Engineer: A loop proline sits between a strand and a helix at the binding site of our target, a DUF1902 domain-containing protein from Parvibaculum sp.

The target is: MAGRLVIRAEWDEEAKVWIATSEDLPGLVTEAATVEQLIERAKAVIPELLEANGIAWDSSTPIHIMADRVEKFEATH

The starting 76-residue minibinder is: SDKEIVEELAEEFAEDANEFTEDFLERLKEIGKKYKNDPEIQEKLREIRRNFNPAAMKGFIEVMTNFKELAELLAQ

Backbone model:
Amino acid sequence: MAGRLVIRAEWDEEAKVWIATSEDLPGLVTEAATVEQLIERAKAVIPELLEANGIAWDSSTPIHIMADRVEKFEATH
Amino acid sequence: SDKEIVEELAEEFAEDANEFTEDFLERLKEIGKKYKNDPEIQEKLREIRRNFNPAAMKGFIEVMTNFKELAELLAQ
């Protein structure tokens, strides 16, 4: 039994946005400039997506945000 | 049963729609990287995503809801 919903947030450097998708919640696709905003937007649509997918869920099921962002590091002197 | 067939079809649609969306967004990202110094292309890419994301989500919800209703009708 899955005890949480995993949302992947991927940073698009050129677009300057986080993009959220989820294998646990098919159909989720949204973006926001910050992870906090992304979480807010995802939470607004999750109940409808759960219903559409026929996924049983109670209000205590946590949402797990996994953020993926590649950054450059230059340590040149 | 026909209900089970519809439920299997809905699951296949959900998986394929998710894969399409992920591939579509990745291909837009690659274009964005190739033209990172072109403001007009960047603006157009933002517009494509802004229109695509809500439309894809709404369309997905509507189709999945229709599959669920069809499965319920077939169970009667």
């Amino acid at each position: 039994m899955a005890g949480r919903l995993v949302i992947r947030a991927e940073w698009d450097e050129e677009a300057k946005v986080w993009i959220a998708t989820s294998e646990d919640l098919p159909g989720l696709v949204t973006e926001a400039a910050t992870v906090e905003q992304l979480i807010e937007r995802a939470k607004a649509v999750i109940p409808e997506l759960l219903e559409a997918n026929g996924i049983a869920w109670d209000s205590s099921t946590p949402i797990h945000i996994m953020a993926d962002r590649v950054e450059k590091f230059e340590a040149t002197h | 049963s026909d209900k089970e067939i519809v439920e299997e079809l809905a699951e296949e649609f959900a998986e394929d729609a998710n894969e399409f969306t992920e591939d579509f967004l990745e291909r837009l990202k690659e274009i964005g990287k190739k033209y990172k110094n072109d403001p007009e292309i960047q603006e157009k890419l933002r517009e494509i995503r802004r229109n695509f994301n809500p439309a894809a989500m709404k369309g997905f919800i509507e189709v999945m809801t229709n599959f669920k209703e069809l499965a319920e009708l077939l169970a009667q």

How do they meet?

Analyst: All structures and binding effects here are computed, with none measured in a laboratory. The binder's first helix lies against target Pro26 and Val29. Its second covers target Val45, Leu49 and Ala52 and reaches target Glu31.

Engineer: Does E22I/N51T give the target a stronger partner than the starting design?

Analyst: Yes, a stronger one is predicted, and it becomes the incumbent, the design we build on. In the first helix, Glu22 only grazes target Thr21, whereas isoleucine packs against it, plausibly favoring its methyl group. Binder position 51 makes no steady contact either way, though neither replacement is tested alone.

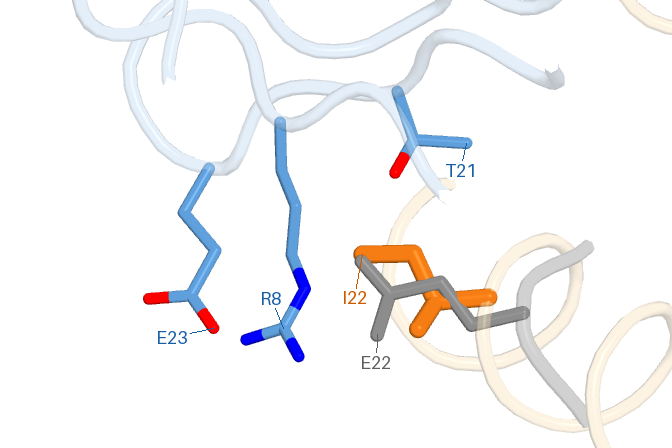
E22I near target Arg8, Thr21 and Glu23, with the old side chain gray, the new one orange and target residues blue. These views use one predicted model apiece and draw its polar contacts as dashes; some don't hold up in repeat predictions, and the text doesn't count them.

Engineer: Is I22A/K33E/F60A a tighter or looser binder than the incumbent?

Analyst: Far looser, as predicted, with no reliable placement. The alanines remove side chains that meet the target: Ile22 at Thr21, and the second helix's Phe60 at Pro26, Gly27 and Asn53. K33E also puts an acid near target Glu14. Any of these could contribute.

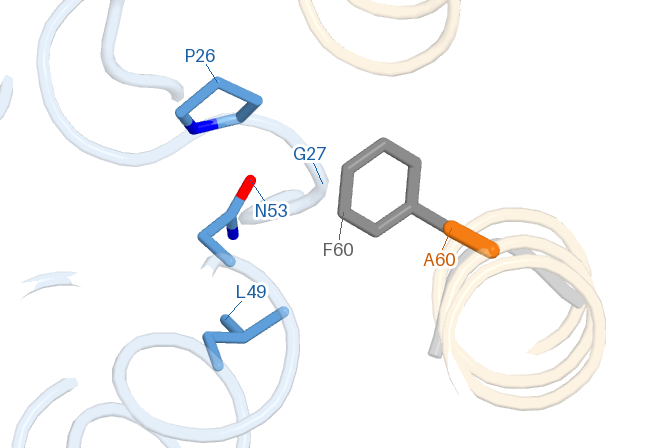
F60A overlaid on the incumbent's pose, with target Pro26, Gly27, Leu49 and Asn53.

Engineer: Does N18V/R49V/M57F lose or gain affinity?

Analyst: It loses much predicted affinity, and its pose is uncertain. Valine can reproduce neither Asn18's hydrogen bonds to the target backbone at Ser22 and Gly27 nor Arg49's salt bridge to target Glu31. Phenylalanine may also crowd Met57's place against target Leu28, Val45 and Leu49.

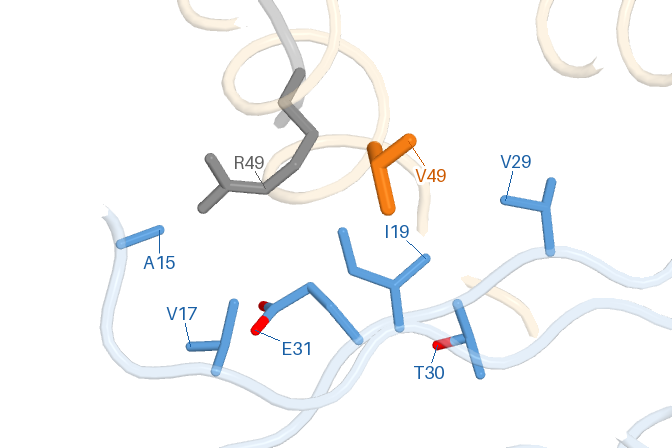
R49V near target Val17, Ile19 and Glu31.

Engineer: Should A14E/F60L be considered a gain-of-binding variant?

Analyst: No, modelled binding falls sharply, leaving no dependable pose. Binder Ala14 and Phe60 both rest on target Pro26. Glutamate may bury a charge there, while leucine lacks the flat aromatic face that suits proline.

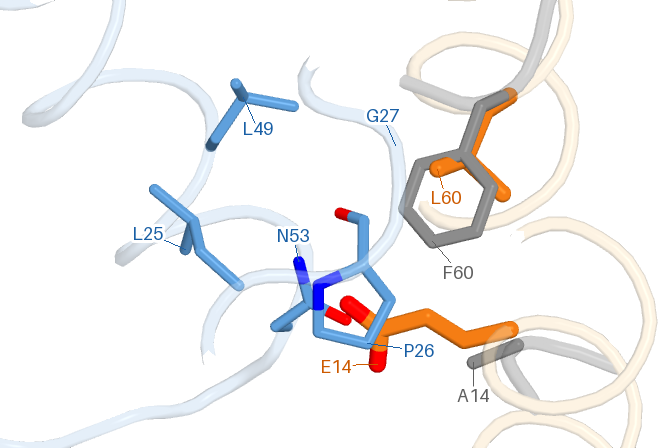
A14E/F60L overlaid on the incumbent's pose, around target Pro26 and Gly27.

Engineer: Give me a call on N53W: keep, cut or indifferent?

Analyst: Cut; predicted binding worsens. In the second helix, binder Asn53 touches target Val29 and hydrogen-bonds to Glu31. Tryptophan retains both and adds packing against target Thr30 and Glu31, but binder Met57 trades target Leu49 for Val29. The bulk may disturb its neighbors, although the contacts give no clear explanation.

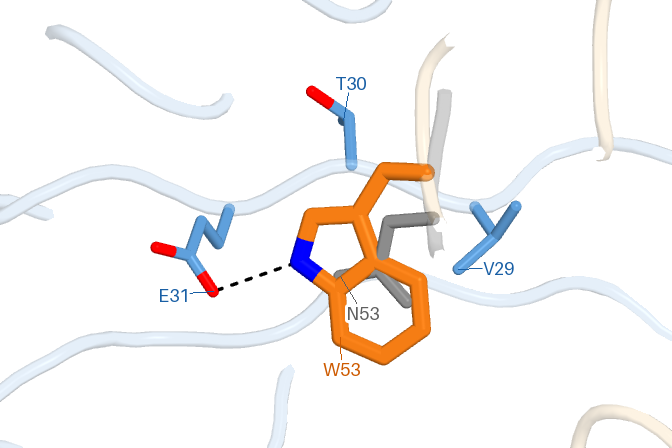
N53W beside target Val29, Thr30 and Glu31.

Engineer: Does F60S make a stronger partner?

Analyst: No, a far weaker one is predicted, without a trustworthy pose. This replacement isolates binder Phe60: small, polar serine presumably cannot cover target Pro26, Gly27 and Asn53 as the ring does.

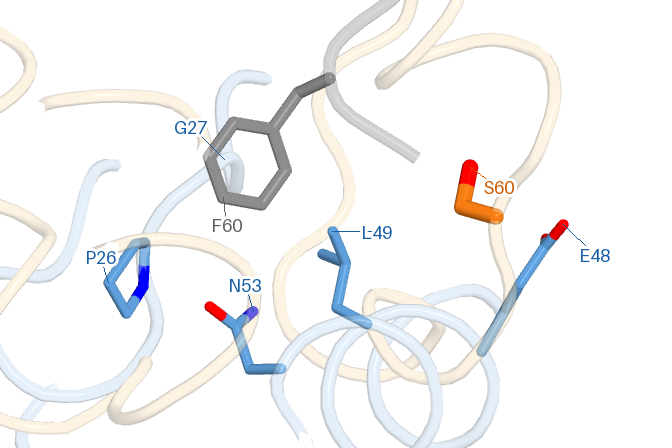
F60S overlaid on the incumbent's pose, with target Pro26, Gly27 and Asn53.

Engineer: Is K36Q tighter or looser?

Analyst: Neither; computed affinity roughly matches the incumbent's, so lysine stays. Both side chains lean on target Glu14 from the binder's loop, suggesting that the charge matters little here.

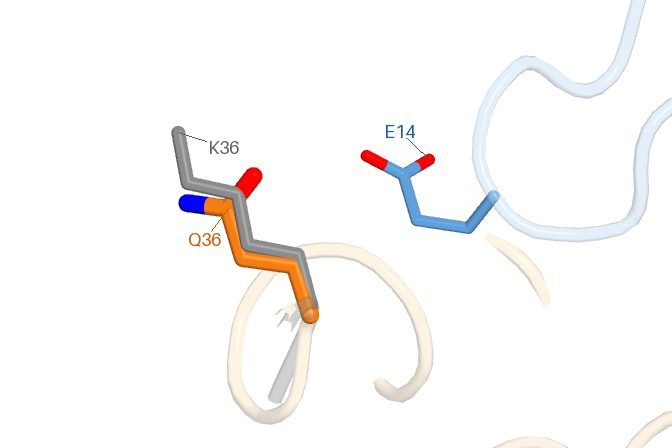
K36Q beside target Glu14.

Engineer: Does K29P/K33R/K36R lose or gain affinity?

Analyst: It loses predicted affinity. Binder Lys29 hydrogen-bonds to target Trp11's backbone and lies against Asp12; proline only brushes that region and may distort the first helix. Arg33, like the lysine before it, hardly reaches target Glu14, and Arg36's new salt bridge to that residue apparently cannot compensate.

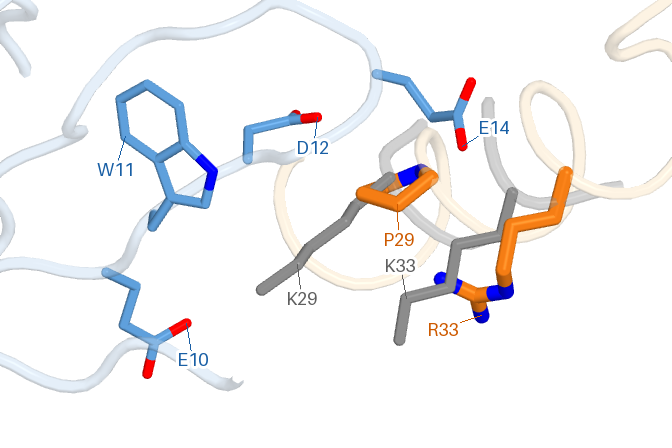
K29P/K33R near target Trp11, Asp12 and Glu14.

Engineer: Does K29N/Q42R count as a gain of binding?

Analyst: No, a loss is predicted. The shorter Asn29 gives up the bond to target Trp11, while binder position 42 still only skims target Glu14. Binder Arg49 also switches its salt bridge from target Glu31 to Asp12, so the cost may be partly indirect.

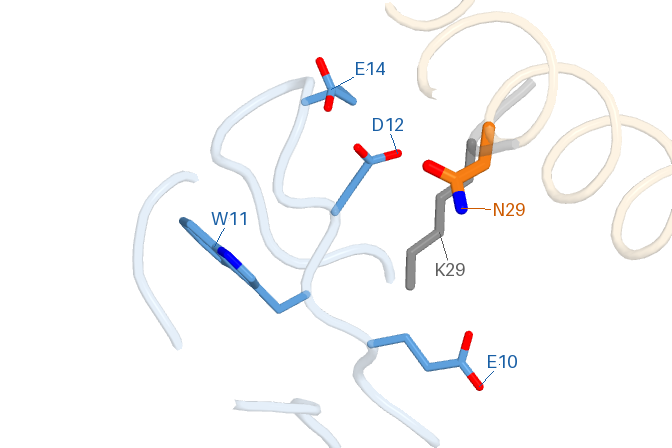
K29N near target Trp11, Asp12 and Glu14.

Engineer: Keep, cut or indifferent on N18D/T21K?

Analyst: Cut; modelled binding worsens greatly, and no convincing pose emerges. Aspartate lacks the amide hydrogens that Asn18 can donate to the target backbone. Lysine brings length and charge where binder Thr21 meets the nonpolar target Val29. Either could be responsible.

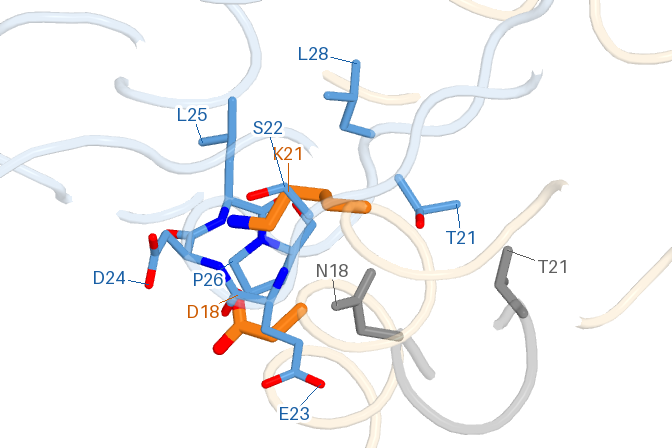
N18D/T21K overlaid on the incumbent's pose, near target Ser22, Pro26 and Leu28.

Engineer: Does E26H/E47K/F67L give the target a stronger partner?

Analyst: Yes, by prediction, and it becomes the incumbent. In the first helix, Glu26 sits near the like-charged target Glu10; histidine instead hydrogen-bonds to it and packs against it. Relieved repulsion is a plausible reason, since binder positions 47 and 67 make no lasting contact, but the replacements are not separated.

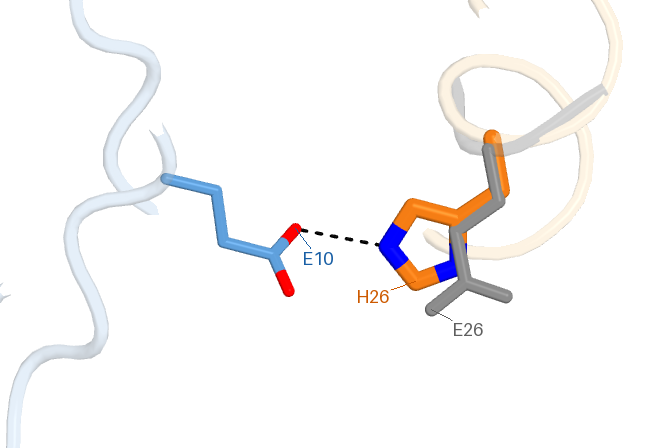
E26H beside target Glu10.

Engineer: Is M64K tighter or looser than this incumbent?

Analyst: Far looser in the prediction, with no settled pose. Met64, late in the second helix, rests on target Ala52, whose methyl group probably offers a charged lysine little compensation for lost water.

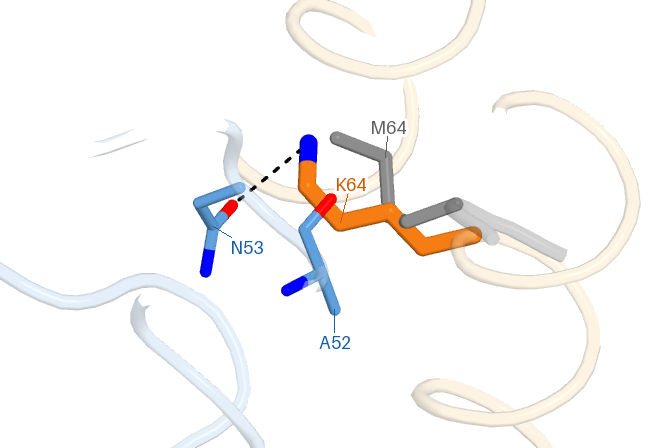
M64K near target Ala52 and Asn53.

Engineer: Does N53I lose or gain affinity?

Analyst: It gains predicted affinity and is carried forward. Isoleucine gives up the hydrogen bond to target Glu31 but extends packing from Val29 to Thr30 and Glu31. Tryptophan reaches the same residues and does worse, so a compact nonpolar shape seems to suit this strand.

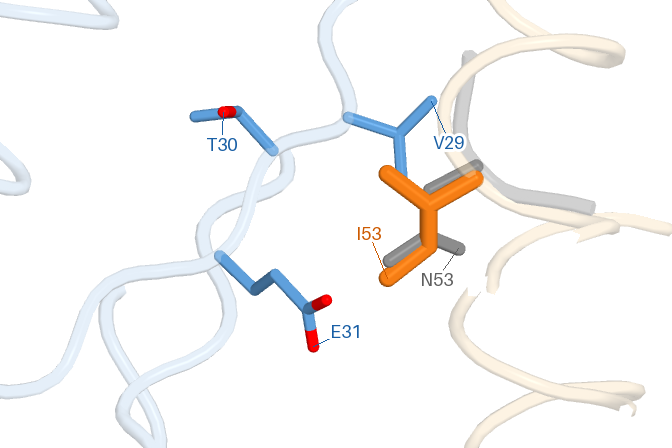
N53I beside target Val29, Thr30 and Glu31.

Engineer: Is R49T/T65F a gain-of-binding variant?

Analyst: No, computed binding drops steeply, and the placement is unreliable. Threonine cannot supply Arg49's salt bridge to target Glu31 and may not reach Val17. Phenylalanine adds bulk where binder Thr65 just grazes target Ala52, so the cause remains ambiguous.

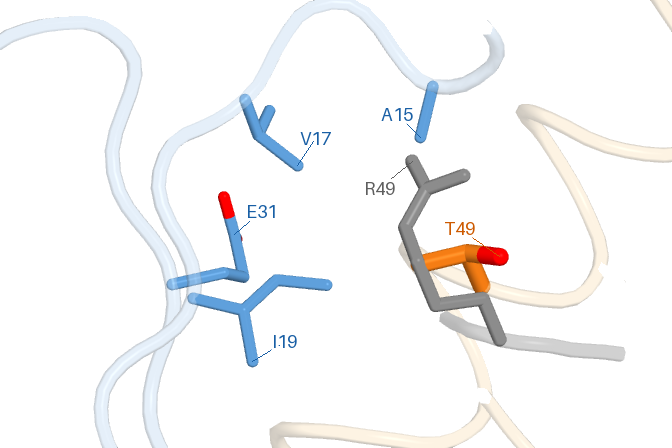
R49T near target Val17, Ile19 and Glu31.

Engineer: What is your call on M64S?

Analyst: Indifferent; predicted binding is about flat, and methionine stays. Serine keeps the contact with target Ala52 and drops that with target Asn53. Given lysine's result, avoiding charge here may matter more than filling space.

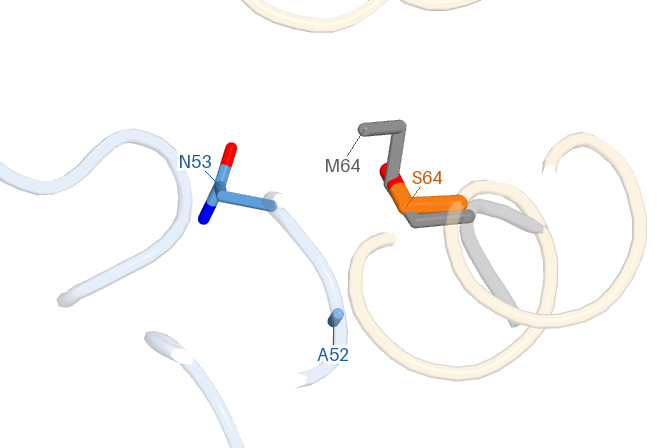
M64S near target Ala52 and Asn53.

Engineer: Does M64D/K68L make a stronger partner?

Analyst: No, a much weaker one is expected, with no credible pose. Aspartate puts a charge where Met64 meets target Ala52 and Asn53. Leucine also forfeits Lys68's salt bridge and backbone hydrogen bond to target Glu51. Both may hurt.

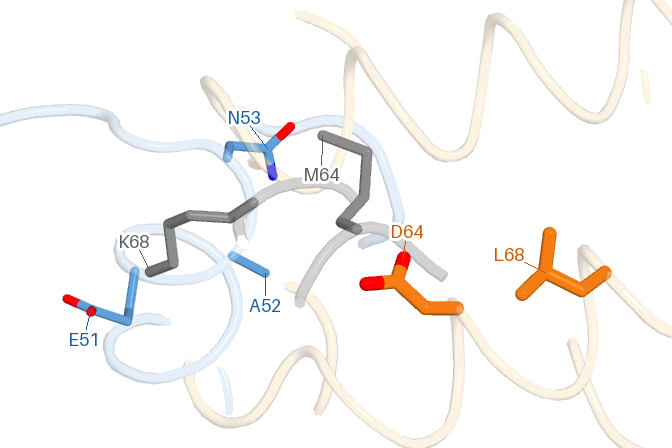
M64D/K68L overlaid on the incumbent's pose, with target Glu51, Ala52 and Asn53.

Engineer: Is I22Q/G32L/M57Q tighter or looser?

Analyst: Looser, as modelled. Gln22 keeps target Thr21 and adds a hydrogen bond to Glu23, while Leu32 packs against target Glu14 and Ala15, which glycine scarcely reaches. Gln57 keeps target Val45 but trades packing on Val29 for a backbone bond. Meanwhile, binder His26 and Lys29 lose their bonds to target Glu10 and Trp11, so the new contacts may displace better ones.

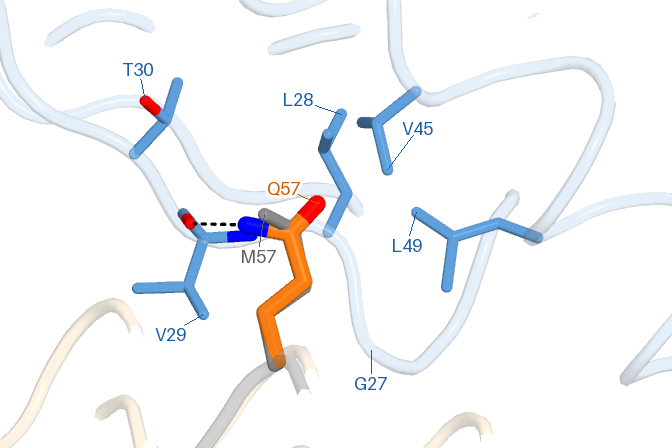
M57Q among target Val29, Val45 and Leu49.

Engineer: Does R49V/M57H lose or gain affinity?

Analyst: It loses heavily in predicted affinity. Val49 touches target Ala15 in place of Val17 and the Glu31 salt bridge. His57 keeps target Val45, leaves Val29, meets Leu49 and hydrogen-bonds to Glu48. The lost bridge and a polar ring in a nonpolar patch are both plausible causes.

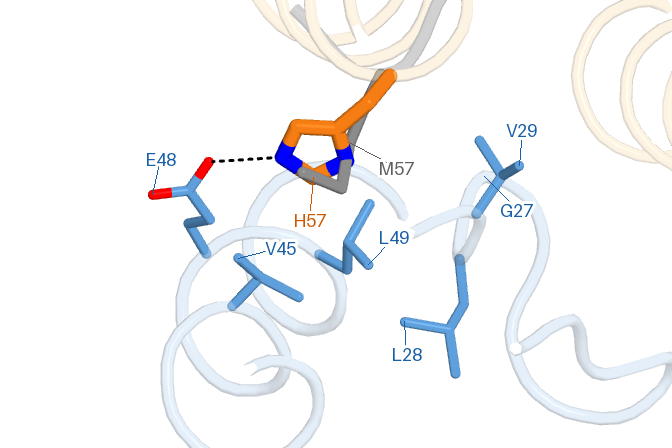
M57H among target Val45, Glu48 and Leu49.

Engineer: Which design comes out best overall?

Analyst: The one carrying E22I/E26H/E47K/N51T/N53I/F67L. It is predicted to bind far better than the start, with a confidently modelled interface.

Its sequence is: SDKEIVEELAEEFAEDANEFTIDFLHRLKEIGKKYKNDPEIQEKLRKIRRTFIPAAMKGFIEVMTNLKELAELLAQ

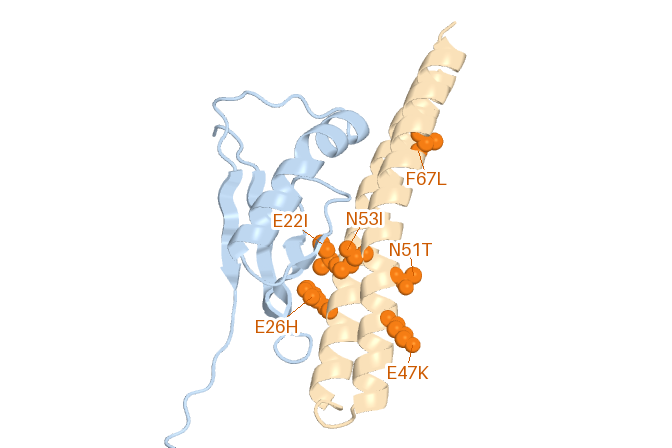
The final complex, with the target pale blue, the binder pale orange and side chains that differ from the start as orange spheres.

Engineer: What does this target want from a binder?

Analyst: The predictions favor a nonpolar center, with Phe60 over target Pro26 and Gly27 and a compact Ile53 along target Val29 to Glu31. Single replacements support both. Combined variants suggest also keeping a small Ala14, uncharged Thr21, and nonpolar Ile22 and Met57 on the binder.

Around that center, they favor Asn18 and Lys29 bonding to the target backbone, and His26, Arg49 and Lys68 facing target Glu10, Glu31 and Glu51 respectively, though none is tested alone. Binder position 36 tolerates glutamine, and 64 tolerates serine.

They disfavor losing the ring at binder position 60, tryptophan's bulk at 53 and lysine at 64. Less certainly, they argue against acids at 26 or 64, polar residues at 57, and shortening the basic side chains at 29, 49 and 68.